Substitutions in an antibody Fv against a DUF1508 protein

An arginine on one strand of the target, a DUF1508 domain-containing protein from Paraburkholderia, reaches between the heavy chain (HC) and light chain (LC) of the starting antibody. All structures and outcomes here come from a predictive model, and real binding may differ.

Target: MNAQGKGDVRAFVQTAEQTGGWVWVITLVDFDAREVRRSLVSEESYTTQRAAKDAGDARLQALTHDQ

Starting Fv: VH: EVKLLESGGGLVQPGGSLKLSCAASGFTFSNVQMNWVRQAPGKGLEWIGEIDPGGNITNYTPSLKDKFIISRDNAKNTLYLQMIKVRSEDTALYYCVRLAEGRQPKISWGQGTLVTVSA VL: QAVVTQESALTTSPGETVTLTCRSSTGGITEARYANWVQEKPDHLFTGLIGGTNYRAPGVPARFSGSLIGDKAALTITGAQTEDEAIYFCALETLYGWVFGGGTKLTVL

Modelled complex:
Amino acid sequence: MNAQGKGDVRAFVQTAEQTGGWVWVITLVDFDAREVRRSLVSEESYTTQRAAKDAGDARLQALTHDQ
Amino acid sequence: EVKLLESGGGLVQPGGSLKLSCAASGFTFSNVQMNWVRQAPGKGLEWIGEIDPGGNITNYTPSLKDKFIISRDNAKNTLYLQMIKVRSEDTALYYCVRLAEGRQPKISWGQGTLVTVSA
Amino acid sequence: QAVVTQESALTTSPGETVTLTCRSSTGGITEARYANWVQEKPDHLFTGLIGGTNYRAPGVPARFSGSLIGDKAALTITGAQTEDEAIYFCALETLYGWVFGGGTKLTVL
Repeated sequence: MNAQGKGDVRAFVQTAEQTGGWVWVITLVDFDAREVRRSLVSEESYTTQRAAKDAGDARLQALTHDQ
Repeated sequence: EVKLLESGGGLVQPGGSLKLSCAASGFTFSNVQMNWVRQAPGKGLEWIGEIDPGGNITNYTPSLKDKFIISRDNAKNTLYLQMIKVRSEDTALYYCVRLAEGRQPKISWGQGTLVTVSA
Repeated sequence: QAVVTQESALTTSPGETVTLTCRSSTGGITEARYANWVQEKPDHLFTGLIGGTNYRAPGVPARFSGSLIGDKAALTITGAQTEDEAIYFCALETLYGWVFGGGTKLTVL
């Protein structure tokens, strides 16, 4: 196994409509192991799907930001 | 009032196994992602891993993946940590933890349960 | 992987304002990358203080506040008290999970 979960691991941002609005969902998928490694759902709700998607994209970018 | 109570710690020999429990109350346990954290004597905090609300997805600190199995029983509001082939460096206080992922301050820590690994 | 760095120790006096910082080796901390702060008192008593970078947990005194200062998360104690002598840890969420800082030992003299 790659250290720190490296390999063919990809993250995806999706949206889902729930009572109270839209949420983002971030899924981390290990394509070599063919499994979901992690799934995150926003605690905030958004009035539009676009707002949820933009927030999820920003969240993913923040979580993956390296220097 | 949110409460998290760990149990099942104790003395275990190297190479042995042990299963820790955490009883949860004061919130809808089945809706909450849960975590295990440990603190070895004189050391800082180490995140062991997490489990999703449904109990289907577990995720661990990579160096600890083969040492622990996290599970949950939502019908019993209980979180579990199975320890496998323990070594002396696994001596620590083990904490059941809710960490805040959003803009709400939903952080809860249990009191910890002590695991001592000695020959 | 990410290393979360905190001051190892700070000393303050009752009534003073002190700020503890939390820095990630992999980049700046923003609101989208939520920081948690937790207090450890003897004997190994952990109390969650701040979630979501600046949201105080219920029952936490108002003198504790969280913020972003530049590219760091910060915990500020405005008007420190002797009972605030403790070890303070920050935790940052990464793509792969959570990372704790090494903790700051705050001495109040």

Numbering is sequential along each chain. Antibody residues are marked HC or LC, and unmarked residues belong to the target. The arginine, R38, pairs with HC E50 and LC E93 and hydrogen-bonds to the backbone of LC T94 and LC L95. Each step modifies the reference, the best design so far.

Step 1. Problem: What does LC T26Y do in CDR-L1? Solution: Predicted affinity holds level, so the reference stays. The threonine only grazes the target's tail, H65, D66 and Q67, and the tyrosine finds no lasting partner. Little seems to be at stake.

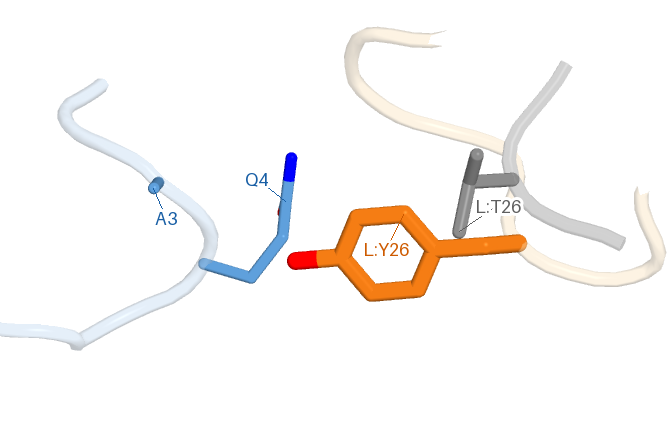
LC T26Y near A3 and Q4, with the old binder laid onto the new pose, the old side chain gray, the new one orange and target residues blue. Each close-up shows one of several predicted models, with close polar atoms joined by dashes; the text counts only contacts that most of the models share.

Step 2. Problem: How does HC I57V fare in CDR-H2? Solution: It outperforms the reference in silico and replaces it. Isoleucine rests against V36 and R38, while valine keeps both and adds S39. Being one carbon smaller, it may let the loop settle closer to the strand.

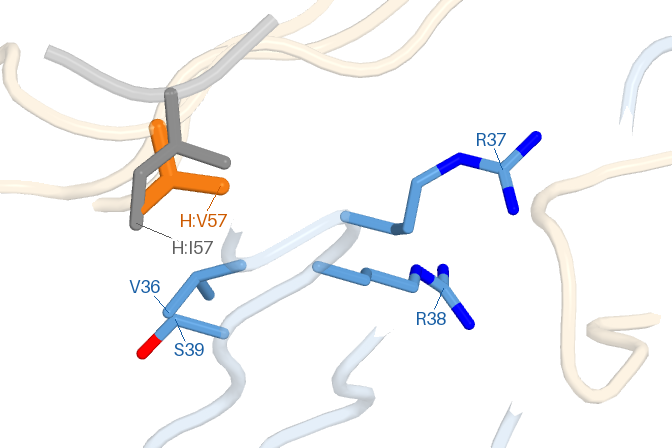
HC I57V beside V36, R37, R38 and S39.

Step 3. Problem: What follows from HC A100L + LC G28M? Solution: Predicted affinity is about the same, and neither is kept. HC position 100, in CDR-H3, engages nothing steadily before or after. In CDR-L1, glycine brushes H65 and D66, and methionine only H65, so the added hydrophobic bulk apparently finds nothing to bury against. HC N59 meets R38 here, as it does in several unrelated variants.

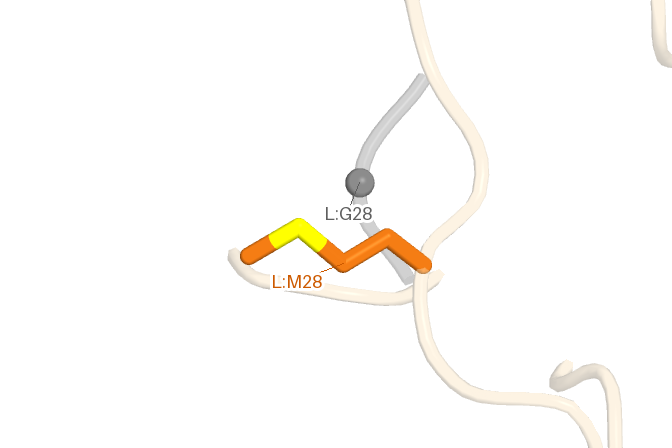
LC G28M, with no target residue close enough to draw.

Step 4. Problem: How does LC A32F + LC W98G compare? Solution: The pair is predicted to destabilize the complex and is dropped. The CDR-L1 phenylalanine leans on A58 and A62, but the alanine's backbone hydrogen bond to R59 disappears. The CDR-L3 tryptophan only skims R38, yet may support its neighbors, since LC E93 no longer nestles against that arginine. New contacts elsewhere, including a salt bridge from HC R103 to E44, do not compensate.

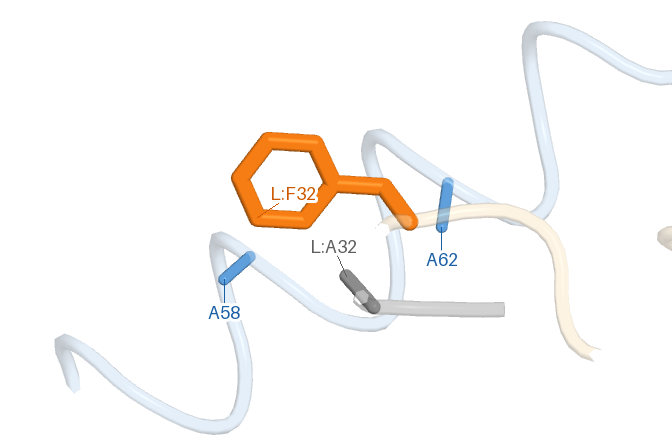
LC A32F beside A58 and A62.

Step 5. Problem: What is the effect of HC G102T in CDR-H3? Solution: The design performs like the reference in silico and is not adopted. A faint contact with E44 gives way to a faint one with W24, suggesting a peripheral position.

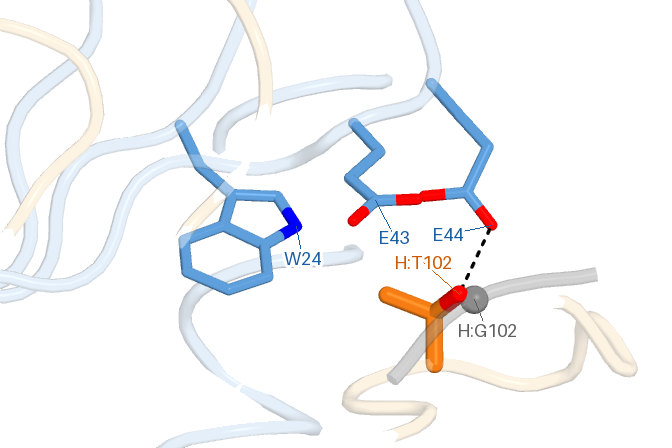
HC G102T near W24, E43 and E44.

Step 6. Problem: What happens with LC T26Y + LC R33N + LC G97R? Solution: Predicted affinity scarcely moves, and the reference stands. Threonine and tyrosine both lie against D66 and Q67 in these models. The asparagine gives up the arginine's salt bridge to D66 and merely brushes R59, while LC position 97, in CDR-L3, stays at the fringe of R38. The bridge may be dispensable, unless another substitution offsets its loss.

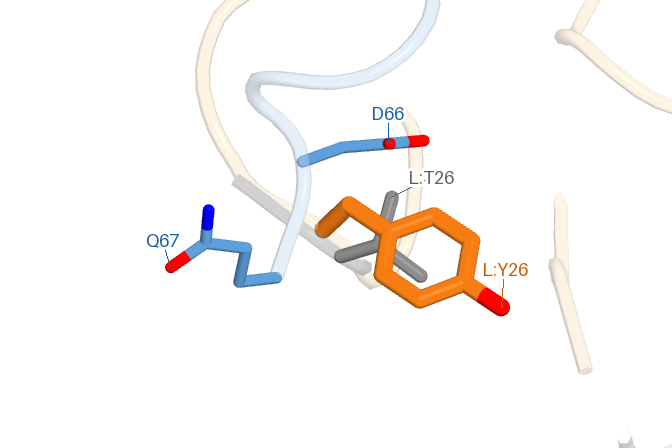
LC T26Y beside D66 and Q67.

Step 7. Problem: Where does HC E50Q + LC Y96H lead? Solution: Predicted affinity falls sharply, and both are discarded. The model cannot place the antibody reliably, so the new contacts are unknown. Glutamine removes the CDR-H2 charge that pairs with R38, and histidine is smaller and more polar than the CDR-L3 tyrosine covering L28. Either loss could be responsible.

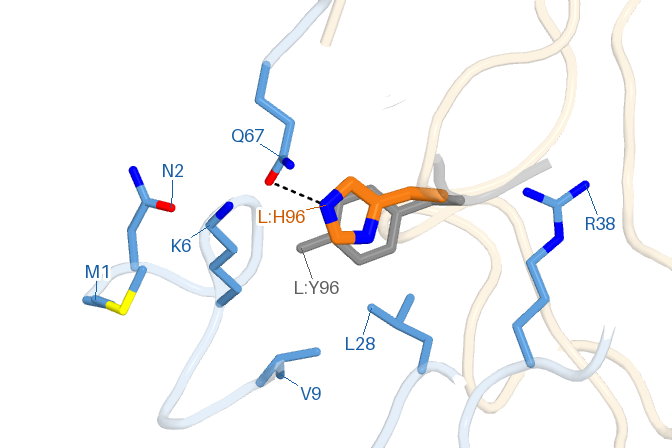
LC Y96H with M1, N2, K6, V9, L28, R38 and Q67.

Step 8. Problem: How does HC E101T + LC G97R perform? Solution: The pair is predicted to stabilize the complex and becomes the reference. The CDR-H3 glutamate bridges to R59 but also presses against E43, a like charge, whereas threonine only skims V41, E43 and R59. Relief of that repulsion could outweigh the lost bridge. The new arginine, like the glycine, hardly reaches R38, and neither substitution is tested alone.

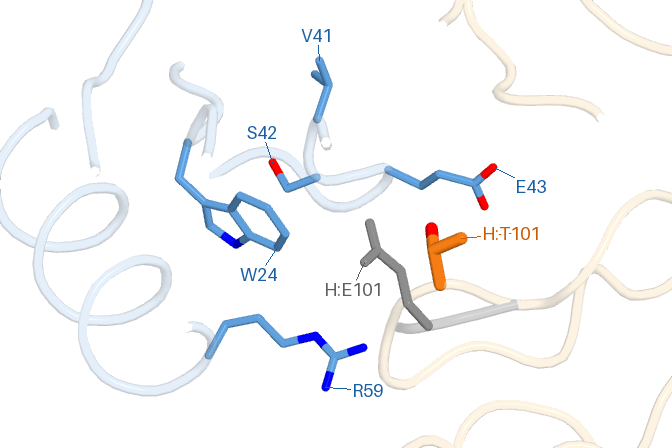
HC E101T with W24, V41, S42, E43 and R59.

Step 9. Problem: What comes of HC T58D + LC Y96D? Solution: The design underperforms in silico and is set aside. HC position 58, in CDR-H2, stays marginal to R37. The LC aspartate trades the tyrosine's firm contact with L28 for glancing ones with L28, R38 and Q67. A small charged group probably suits this hydrophobic patch poorly, though both substitutions may contribute.

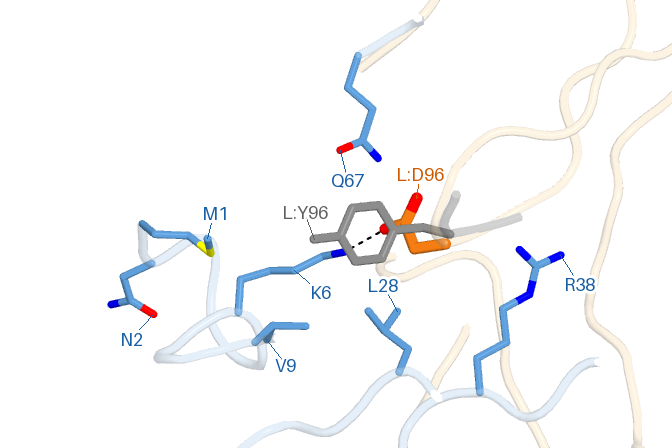
LC Y96D with M1, N2, K6, V9, L28, R38 and Q67.

Step 10. Problem: What does HC R98Y do at the base of CDR-H3? Solution: Predicted affinity falls, so arginine stays. Its salt bridge to E43 becomes a neutral hydrogen bond. Although HC T101 also bonds to E43 and HC Q33 meets L40, the acid appears to prefer a positive partner.

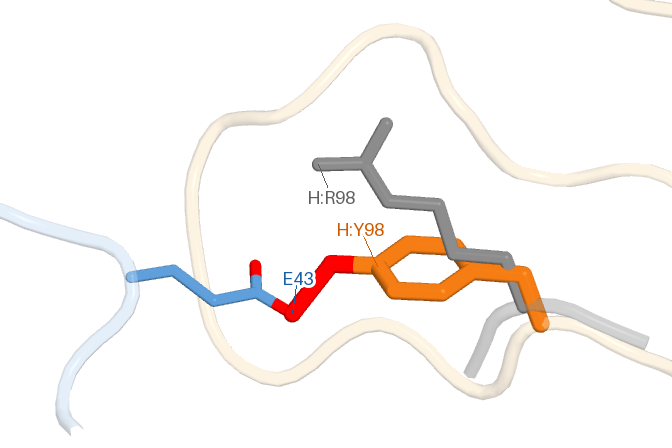
HC R98Y beside E43.

Step 11. Problem: How does HC V57A + LC L95I + LC R97N fare? Solution: It is predicted to destabilize the complex and is not kept. Alanine loses the valine's hold on V36 and R38 and only grazes S39. The CDR-L3 isoleucine preserves the leucine's contacts with L28, L63 and R38 and adds T64, while LC position 97 remains marginal. The undersized alanine is the likeliest cause, though it is not isolated.

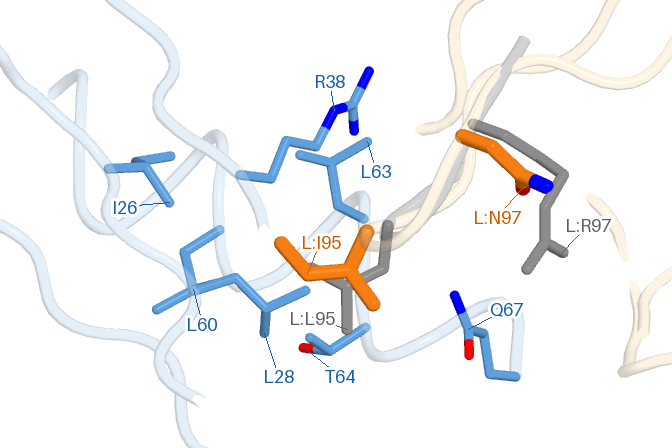
LC L95I and LC R97N with I26, L28, R38, L60, L63, T64 and Q67.

Step 12. Problem: What results from HC T58I + HC R98Y + LC R97K? Solution: It underperforms by a wide margin in silico, leaving the reference in place. The salt bridge to E43 is lost again, and now the tyrosine hardly reaches the acid. The isoleucine remains peripheral to R37, the lysine skims Q4 and R38, and LC Y96 picks up Q4. These small shifts do not clearly explain the steeper drop than in step 10.

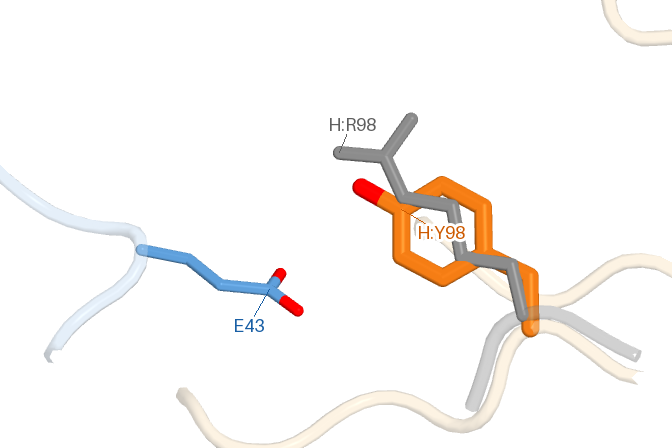
HC R98Y near E43.

Step 13. Problem: What about HC T101Y + LC T26Y + LC Y34G? Solution: Predicted affinity rises, and all three enter the reference. The HC tyrosine settles on L40, where threonine had only glancing contacts nearby. HC Q33 also gains L40, and HC D52 gains S39. In CDR-L1, the new tyrosine just reaches D66, and glycine surrenders the old ring's contact with R59. Fuller coverage of the strand is a plausible cause, perhaps with the glycine making room, but the credit cannot be divided.

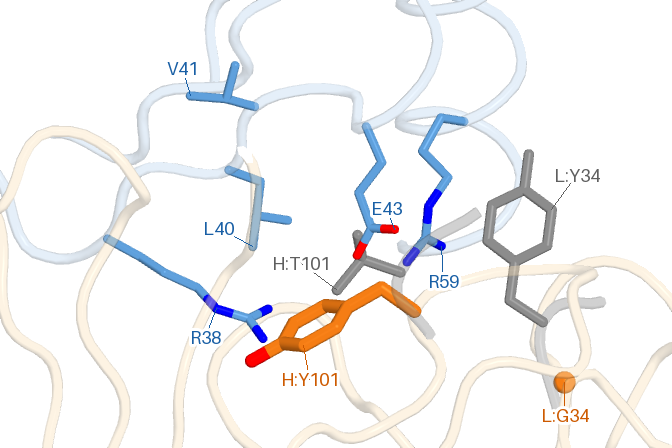
HC T101Y and LC Y34G with R38, L40, V41, E43 and R59.

Step 14. Problem: How does HC G102S + LC T30R + LC L95F compare? Solution: The trio underperforms in silico and is dropped. Serine loses the glycine's faint contact with R59. The CDR-L1 arginine lies against H65 and bridges to D66, and phenylalanine extends the leucine's reach to A11 and Q67. However, LC Y96 leaves L28 and HC Q33 leaves L40. The larger ring may displace its neighbors, so added contacts need not mean a better fit.

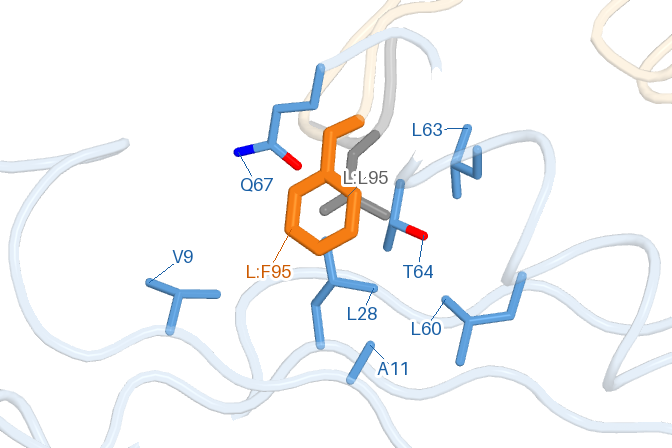
LC L95F with V9, A11, L28, L60, L63, T64 and Q67.

Step 15. Problem: What does LC Y26S change? Solution: Predicted affinity is essentially unchanged, and tyrosine stays. It grazes D66, while serine grazes D66 and Q67. LC E93 sits less snugly against R38, at no evident cost. As in step 1, LC position 26 seems tolerant.

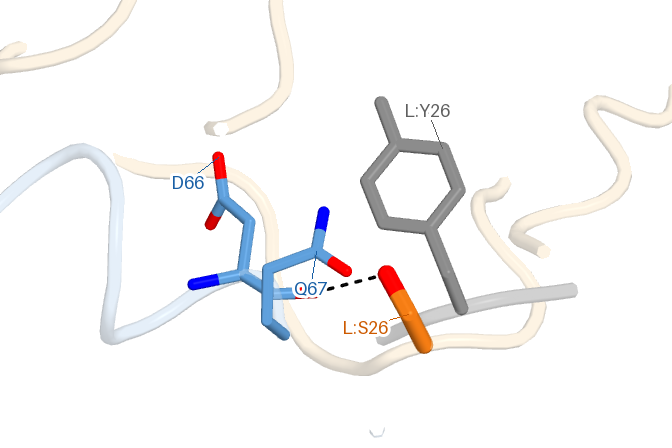
LC Y26S near D66 and Q67.

Step 16. Problem: What follows from HC P53Y + HC T58D + LC G27A? Solution: Predicted affinity falls steeply, and none is kept. The CDR-H2 tyrosine meets V41 as proline does, the aspartate stays marginal to R37, and the CDR-L1 alanine contacts H65 where glycine brushed Q67. HC N59 loses R38. The contacts explain little of so large a drop, but replacing proline and glycine may distort their loops.

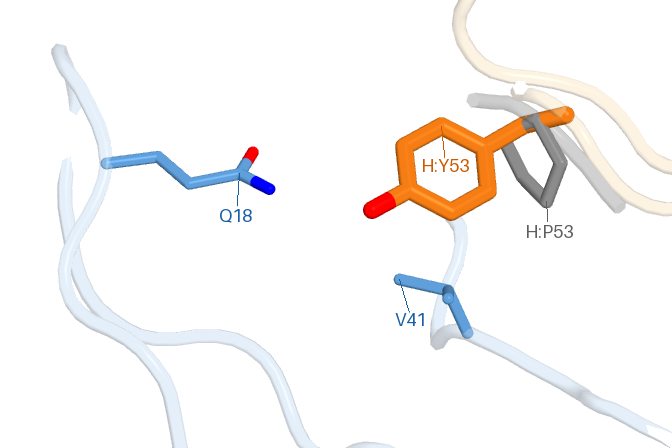
HC P53Y with Q18 and V41.

The best design comes from step 13 and far outperforms the start in silico, with a confidently predicted interface. It carries HC I57V + HC E101Y + LC T26Y + LC Y34G + LC G97R.

Final Fv: VH: EVKLLESGGGLVQPGGSLKLSCAASGFTFSNVQMNWVRQAPGKGLEWIGEIDPGGNVTNYTPSLKDKFIISRDNAKNTLYLQMIKVRSEDTALYYCVRLAYGRQPKISWGQGTLVTVSA VL: QAVVTQESALTTSPGETVTLTCRSSYGGITEARGANWVQEKPDHLFTGLIGGTNYRAPGVPARFSGSLIGDKAALTITGAQTEDEAIYFCALETLYRWVFGGGTKLTVL

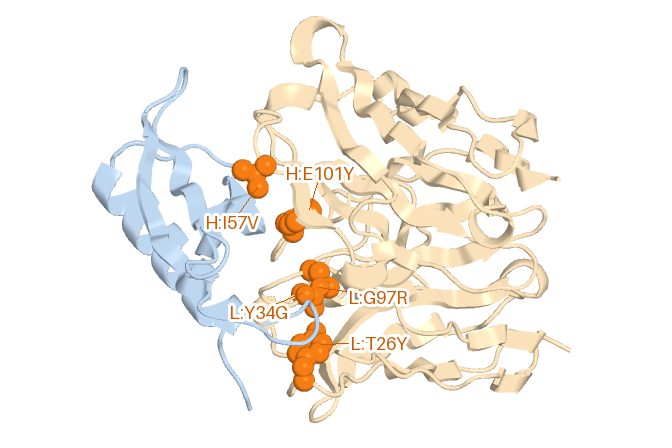
The final complex, with the target pale blue, the binder pale orange and side chains that differ from the start as orange spheres.

The predictions favor surrounding R38 with the acids HC E50 and LC E93, the latter also pairing with R59, and with backbone hydrogen bonds from LC T94 and LC L95. They favor a positive charge at HC 98 for E43 and valine at HC 57 against V36, R38 and S39. The best design also places tyrosine at HC 101 over L40, proline at HC 53 against V41, and LC L95 and LC Y96 on the hydrophobic patch of V9, L28 and L63.

Predicted affinity suffers when HC R98 becomes tyrosine. On the weaker evidence of combined substitutions, the predictions also argue against neutralizing HC E50, shrinking HC V57 to alanine, replacing HC P53 or LC W98, putting phenylalanine at LC 32 or LC 95, or putting a smaller polar residue at LC 96. Extra contacts with the tail from H65 to Q67 bring no clear predicted benefit.